# Side-chain changes in a minibinder against a Trichococcus nucleotidyltransferase-like protein

The target is a nucleotidyltransferase-like protein from Trichococcus, and the sequence used may represent one domain of it.

Target sequence: MFRKETIKESISALPLKPGDYCVITGTALVMHGIKEETKDIDISCTKEAFHTLADQGYQIKQGDFARKVIYSDDVEIFEDWHRGDITMIEEVPIASLESVIVMKKQLGREKDWIDIAKIEAHLAQQ

The site is the target's largely helical C-terminal region, which the starting 84-residue minibinder meets mainly through its β-strands.

Starting binder sequence: QVKKIYYSDDKLILRLEDGDTFTIYKDKNKIRFFYVDKNGKASPIGDGIEYKDEEETSEKFDFLVKALKKNPSLFFYIIASFSQ

Co-folded model of the target and the binder:
């Protein structure tokens, strides 16, 4: 399980430049303070950064909405999946909450709708 | 008891004075209901309501929005209807 601190450590070890990626989905929700922990680290990167990773020989799989690099047992990096704003949280580029809602609507699982409700409640409190 | 209402074409959110939130979401042919407590714990209310098609779903959602805008405390009745 990953918390904000261990997410930051995992991100700092990635071979990705700050302008080339953002943290997405459940991982982004931990960074926003909406969830305490997540099982995986999910990243969206530019097509160019993805191609560089692919050239280094990482395993590539086709996800439902984008190709992904299996960087490790816990880290998946998606090719150009994120759309929308990015915010910096503790110097880590994080998908905006609104864009996470869009991504979770695409995923559409029951757990994703539960997360959407958490995000909406959080936004309503501001 | 209801502090504020937010709504759009596909959602309605009631913010309660105690910090809890009641959420209704339109998802294609289904209307989903959630309760989020003041600590951020989200729970689905029932399994949602499936309708015949998106047109019927939109009509039912719009009705819910209009009803809750007029009388927000109806959310208690909605929650109770799933507890039979």
């Amino acid at each position: 399980m990953f918390r904000k601190e261990t997410i930051k450590e995992s991100i700092s070890a990635l071979p990705l430049k700050p302008g080339d990626y953002c943290v997405i989905t459940g991982t982004a929700l931990v960074m926003h303070g909406i969830k305490e922990e997540t099982k995986d680290i999910d990243i969206s990167c530019t097509k160019e950064a993805f191609h560089t990773l692919a050239d280094q020989g990482y395993q590539i799989k086709q996800g439902d909405f984008a190709r992904k690099v299996i960087y490790s047992d816990d880290v998946e990096i998606f090719e150009d999946w994120h759309r929308g704003d990015i915010t910096m949280i503790e110097e880590v580029p994080i998908a905006s909450l609104e864009s996470v809602i869009v991504m979770k609507k695409q995923l559409g699982r029951e757990k994703d709708w539960i997360d959407i409700a958490k995000i909406e409640a959080h936004l309503a409190q501001q | 008891q209801v502090k504020k209402i937010y709504y759009s074409d596909d959602k309605l959110i009631l913010r309660l004075e105690d910090g809890d939130t009641f959420t209704i979401y339109k998802d294609k042919n289904k209307i989903r209901f959630f309760y989020v407590d003041k600590n951020g714990k989200a729970s689905p209310i029932g399994d949602g309501i499936e309708y015949k098609d998106e047109e019927e779903t939109s009509e039912k959602f719009d009705f819910l929005v209009k009803a809750l805008k007029k009388n927000p405390s109806l959310f208690f009745y909605i929650i109770a209807s799933f507890s039979q």

The target presents a nonpolar patch formed by Trp113, Ile114, Ile116, Ala117, Ala121 and Ala124. Its Lys105, Glu110 and Glu120 form salt bridges with binder Asp10, Arg32 and Lys11, respectively.

All structures and outcomes here are computed, and none is measured experimentally. Each variant is made from, and compared with, the baseline, meaning the best design up to that point.

## 1. R32E

R32E is predicted to diminish binding sharply. Binder Arg32, on strand 4, forms a salt bridge with target Glu110 and rests against target Trp113, whereas the glutamate variant has no reliable binding pose. Charge reversal probably turns attraction to Glu110 into repulsion. The starting design remains the baseline.

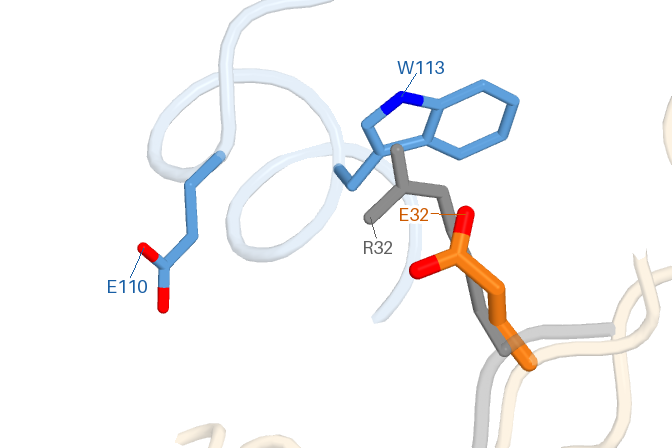
R32E near target Glu110 and Trp113, with the old side chain in gray, the new one in orange and target residues in blue. Dashes in these pictures mark polar contacts in a single prediction; the text counts only contacts that most of the models share.

## 2. Y25M + V36I

The Y25M + V36I variant is predicted to bind far worse and is not kept. Binder Tyr25, on strand 3, lies against target Trp113, Ile116 and Glu120, while Val36, on strand 4, covers target Ala117 and Ala121. The variant cannot be placed with confidence. Losing the flat ring or crowding the alanines could each be responsible.

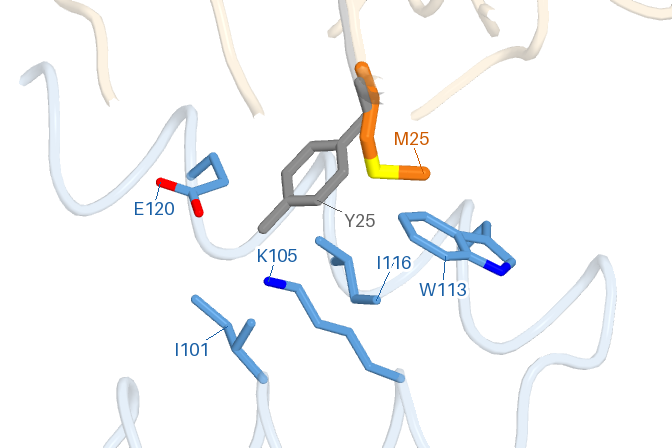
Y25M overlaid on the baseline pose, with target Lys105, Trp113, Ile116 and Glu120.

## 3. G40D

G40D is predicted to diminish binding greatly and is discarded. Binder Gly40, on strand 5, only grazes target Lys118, and aspartate adds marginal contact with target His122 and Gln125. These contacts do not explain the loss, although glycine may allow a backbone shape that aspartate adopts less easily.

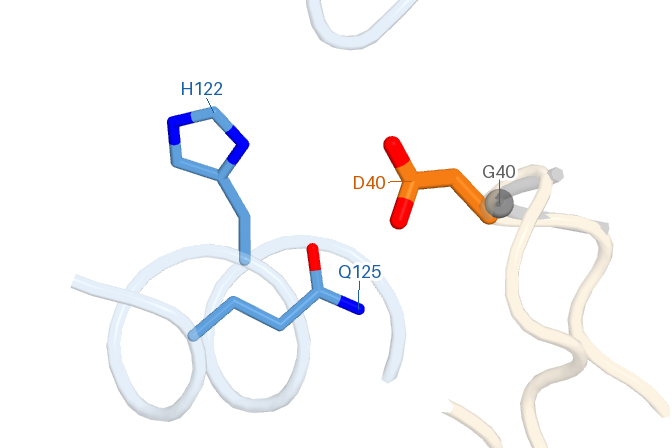
G40D with target His122 and Gln125.

## 4. N71D

N71D leaves predicted binding essentially unchanged, and the baseline stays. This binder loop position has no persistent target contact as either residue. A hydrogen bond appears between binder Tyr25 and target Glu120, but it may reflect small differences between models more than the distant mutation.

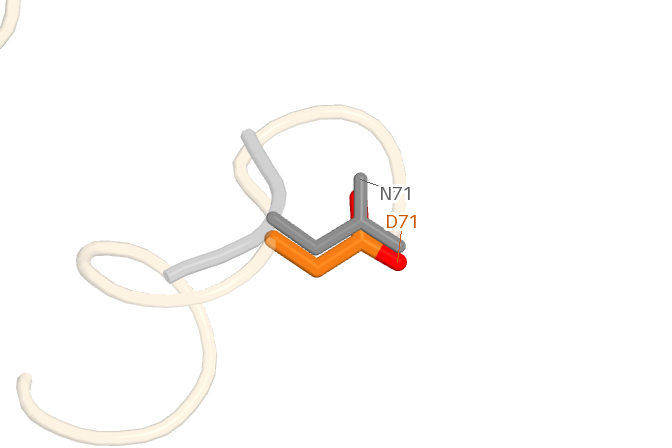
N71D, with no target residue near enough to be drawn.

## 5. R15V + V36T

R15V + V36T is predicted to bind much worse, so neither mutation is kept. Binder Arg15, on strand 2, leans on target Gln125, and Val36 covers target Ala117 and Ala121. No dependable pose emerges for the variant. Threonine resembles valine in shape but would bring a hydroxyl to a nonpolar surface, a plausible cost that this pair does not isolate.

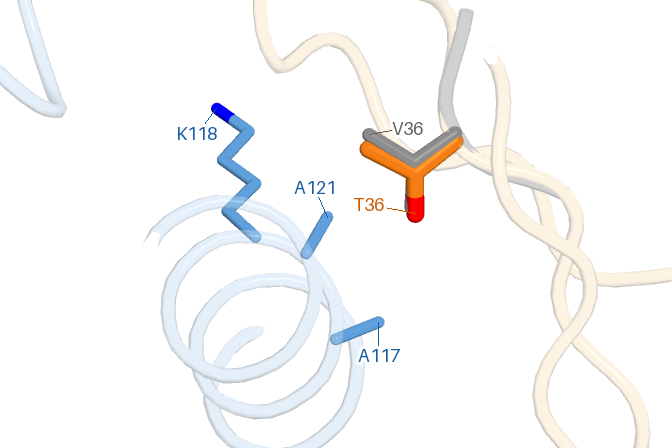
V36T overlaid on the baseline pose, with target Ala117, Lys118 and Ala121.

## 6. D27G + F34Y

Together, D27G + F34Y are predicted to diminish binding severely, and both are dropped. Glycine removes the contact between binder Asp27, on strand 3, and target Trp113. On strand 4, Tyr34 keeps the phenylalanine's packing against target Trp113, Ile114 and Ala117 and adds a hydrogen bond to Glu110.

The Tyr25 hydrogen bond reappears, but binder Arg32 loses its salt bridge to Glu110, and binder Pro44 leaves Ile114. The new hydroxyl may compete with the arginine, although the glycine could also be responsible.

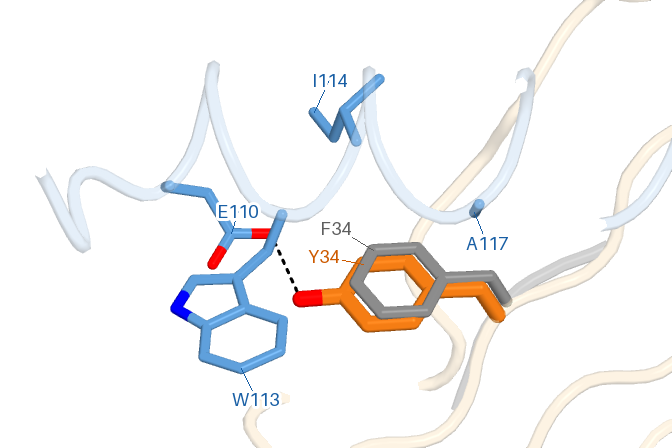
F34Y with target Glu110, Trp113, Ile114 and Ala117.

## 7. Y6K + R15V

Y6K + R15V is predicted to boost binding and becomes the baseline. On strand 1, binder Lys6 still touches target Ala124 but lacks the tyrosine's hydrogen bond to its backbone, which binder Lys4 now supplies. Val15 packs against Ala124, whereas the arginine lay against target Gln125. Binder Tyr25 also hydrogen-bonds to target Glu120.

A compact nonpolar group plausibly suits the alanine, but neither mutation can be credited alone. Since Val15 is accommodated here, V36T becomes the likelier cause of the loss in variant 5.

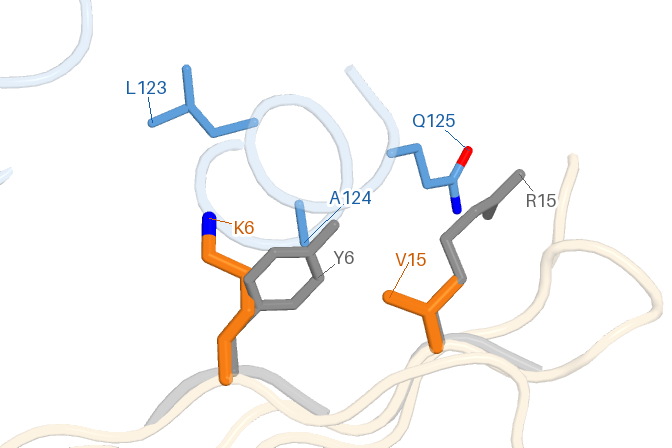
Y6K + R15V with target Leu123, Ala124 and Gln125.

## 8. Y25R + R32N

With Y25R + R32N, the binder is predicted to bind far worse, and the baseline stands. Binder Tyr25 contacts target Lys105, Trp113, Ile116 and Glu120, while Arg32 pairs with target Glu110. The variant yields no trustworthy pose. It places a charge by a largely nonpolar patch and removes a salt bridge partner, and either could be costly.

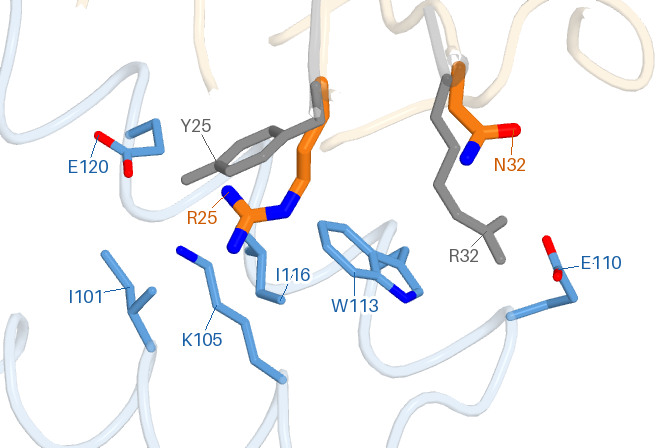
Y25R + R32N overlaid on the baseline pose, with target Lys105, Glu110, Trp113, Ile116 and Glu120.

## 9. R32I

R32I is predicted to diminish binding and is not adopted. Binder Ile32 still packs against target Trp113 but cannot form the salt bridge with Glu110, and binder Pro44 loses contact with target Ile114. Nonpolar packing alone appears not to replace the arginine's charge.

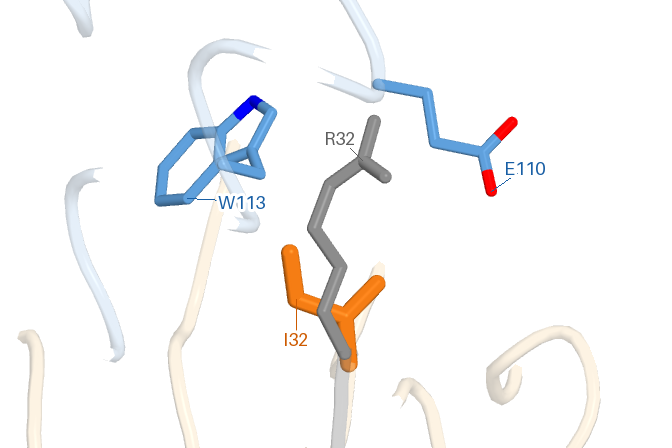
R32I with target Glu110 and Trp113.

## 10. Y25F

The Y25F variant is predicted to bind better and is carried forward as the baseline. Binder residue 25 gives up its hydrogen bond to target Glu120 and its contact with Lys105, but still packs against Trp113, Ile116 and Glu120 and now reaches Ala117.

Elsewhere, binder Ile13 gains contact with target Ala124, Val15 touches target Gln125, and Thr21 hydrogen-bonds to that glutamine. Removing the hydroxyl may let the ring, and the sheet with it, settle more closely onto the helix.

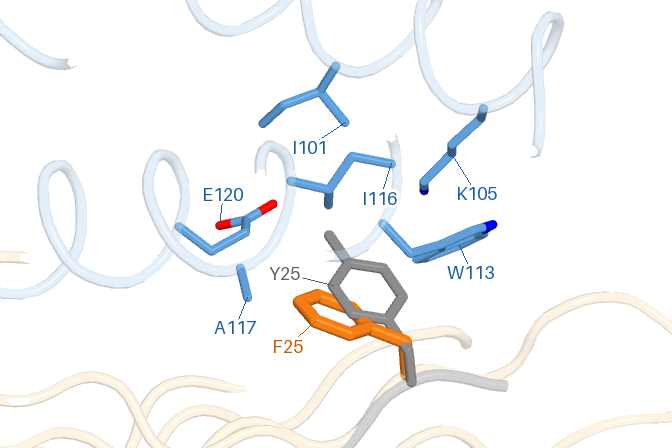
Y25F with target Lys105, Trp113, Ile116, Ala117 and Glu120.

## 11. R32G

R32G is predicted to bind worse and is set aside. Without a side chain, binder residue 32 loses both target Glu110 and Trp113. Hydrogen bonds from binder Thr21 to target Gln125 and from binder Asp27 to Trp113 also disappear. All three single substitutions of Arg32 remove the positive charge, suggesting that the salt bridge matters.

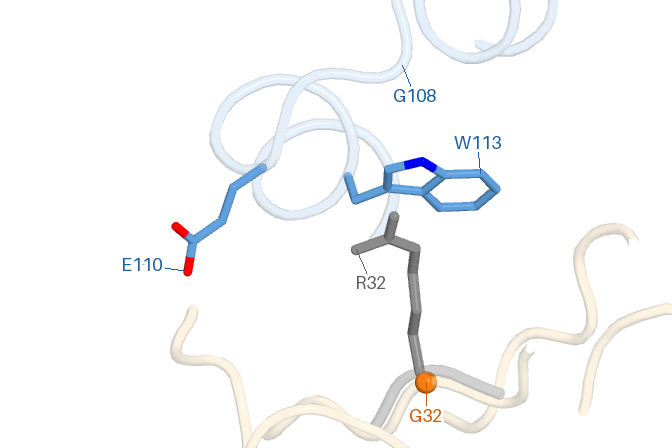
R32G with target Gly108, Glu110 and Trp113.

## 12. V36S

V36S is predicted to diminish binding, so valine is retained. Binder Ser36 only skims target Ala117 and Ala121, and binder Val15 and Thr21 lose their interactions with target Gln125. Serine is probably too small and polar to cover the two alanines.

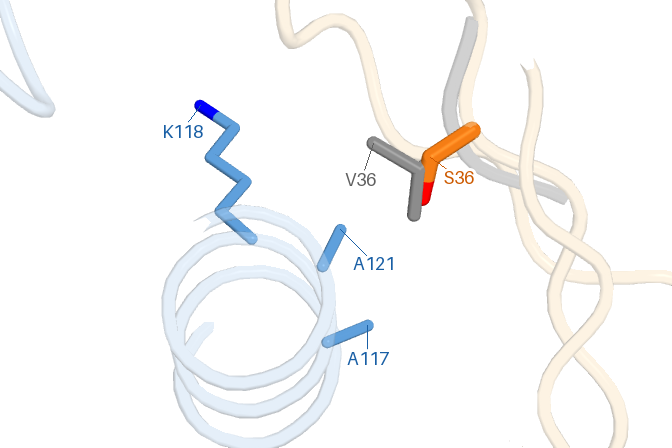
V36S with target Ala117, Lys118 and Ala121.

## 13. N71D

On the current baseline, N71D is predicted to bind about as well as its parent and is not kept. The binder loop residue again makes no lasting target contact, which is consistent with the added charge having little effect.

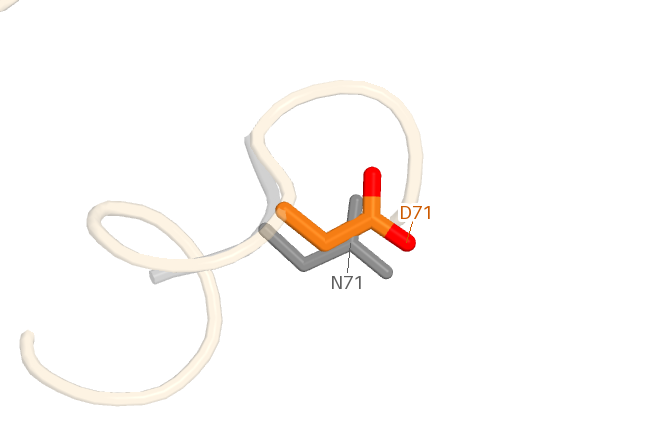
N71D, with no target residue within drawing range.

## 14. V15E + V36M

V15E + V36M is predicted to diminish binding substantially and is discarded. Binder Glu15 hardly reaches target Ala124 and Gln125, both of which the valine packs against. Met36 keeps target Ala121 but exchanges Ala117 for Lys118. The hydrogen bond to the Ala124 backbone passes from binder Lys4 to Lys6, and binder Thr21 loses its bond to Gln125.

A charge beside an alanine and a long chain over a shallow surface are both plausible liabilities, but their effects cannot be separated.

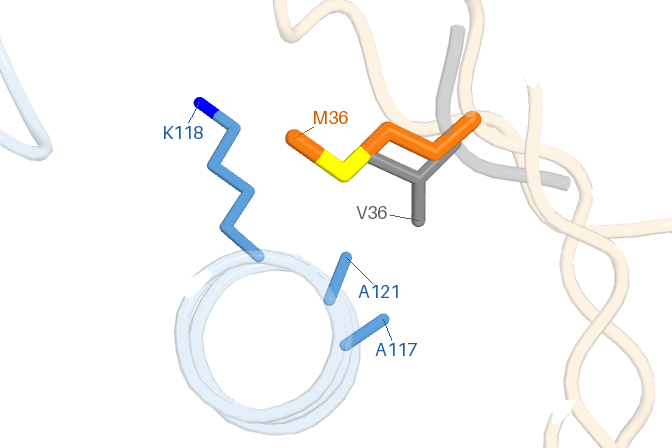
V36M with target Ala117, Lys118 and Ala121.

## 15. V36K + A42V

The V36K + A42V variant is predicted to bind much worse, leaving the baseline in place. Binder Val36 covers target Ala117 and Ala121, and Ala42, on strand 5, sits against target Lys118. The variant's position on the target is uncertain. Both mutations add bulk, and the lysine may also be repelled by Lys118.

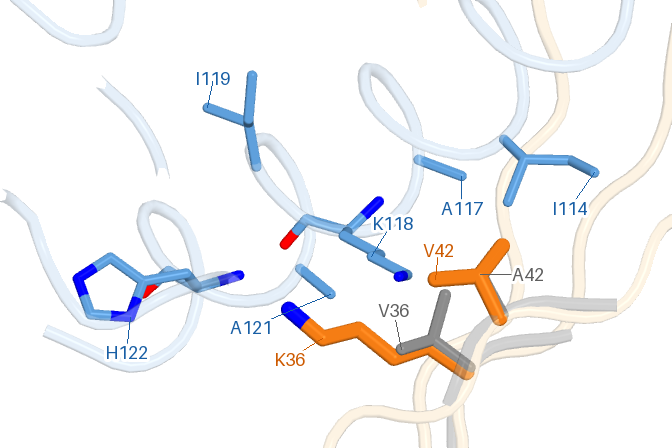
V36K + A42V overlaid on the baseline pose, with target Ile114, Ala117, Lys118, Ala121 and His122.

## 16. K30M + F34L

K30M + F34L is predicted to bind worse and is not carried forward. On strand 4, binder Lys30 brushes target Glu110, whereas methionine makes no stable contact. Leu34 keeps target Ile114 and Ala117 but loses Trp113. Binder Ile13 also parts from target Ala124, and Val15 and Thr21 from target Gln125. The missing aromatic contact is a likely contributor, though losing a positive charge near Glu110 may matter too.

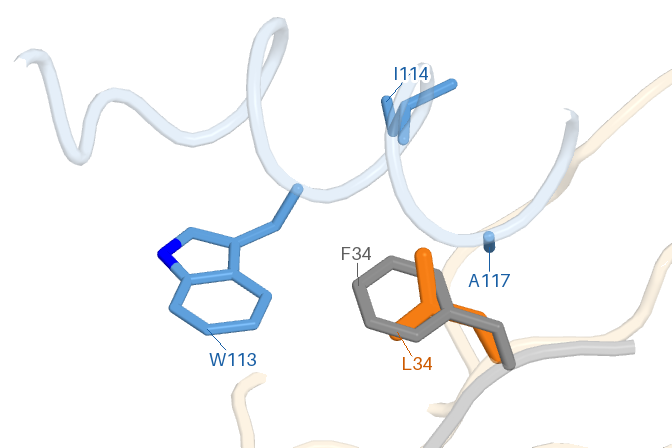
F34L with target Trp113, Ile114 and Ala117.

## 17. K6E + L14V

K6E + L14V makes little difference to predicted binding, and the baseline is retained. Binder Glu6 touches target Ala124 as the lysine does, suggesting that charge matters little here. Position 14, on strand 2, has no regular target contact either way.

Binder Thr23 gains packing against target Ala117 and Ala121, while Ile13 and Val15 lose Ala124, and Asp27 loses its hydrogen bond to target Trp113. These changes may offset one another.

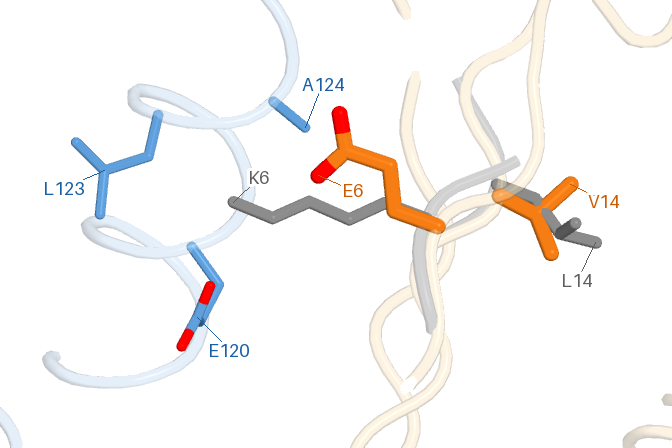
K6E + L14V with target Glu120, Leu123 and Ala124.

## Final design and preferences of the target

The best design is variant 10, carrying Y6K + R15V + Y25F. It is predicted to bind far better than the starting design, and its interface is modelled with confidence.

Final binder sequence: QVKKIKYSDDKLILVLEDGDTFTIFKDKNKIRFFYVDKNGKASPIGDGIEYKDEEETSEKFDFLVKALKKNPSLFFYIIASFSQ

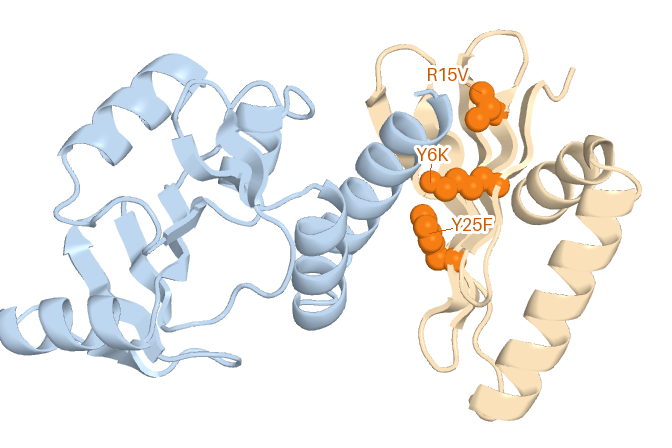
The final complex, with the target in pale blue, the binder in pale orange and side chains that differ from the start as orange spheres.

The predictions favor a close-fitting nonpolar surface along the target helix. Binder Phe25 and Phe34 both meet target Trp113 and Ala117, and phenylalanine outperforms tyrosine at position 25. Valine suits binder position 36, over target Ala117 and Ala121, as every variant replacing it fares worse, although only serine is tested alone. Binder Val15, introduced together with Lys6, extends the packing to target Ala124 and Gln125.

At the edge of this surface, the predictions favor arginine at binder position 32, pairing with target Glu110 while resting on Trp113. The salt bridges of binder Asp10 and Lys11 persist but are not tested by mutation. Binder positions 6, 14 and 71 appear tolerant of the changes tried.

The predictions argue against removing or reversing the charge at binder position 32 and against aspartate in place of Gly40. Less certainly, because the evidence comes mostly from paired mutations, they disfavor replacing either phenylalanine with a nonaromatic residue and placing polar or bulkier side chains over the target's alanines.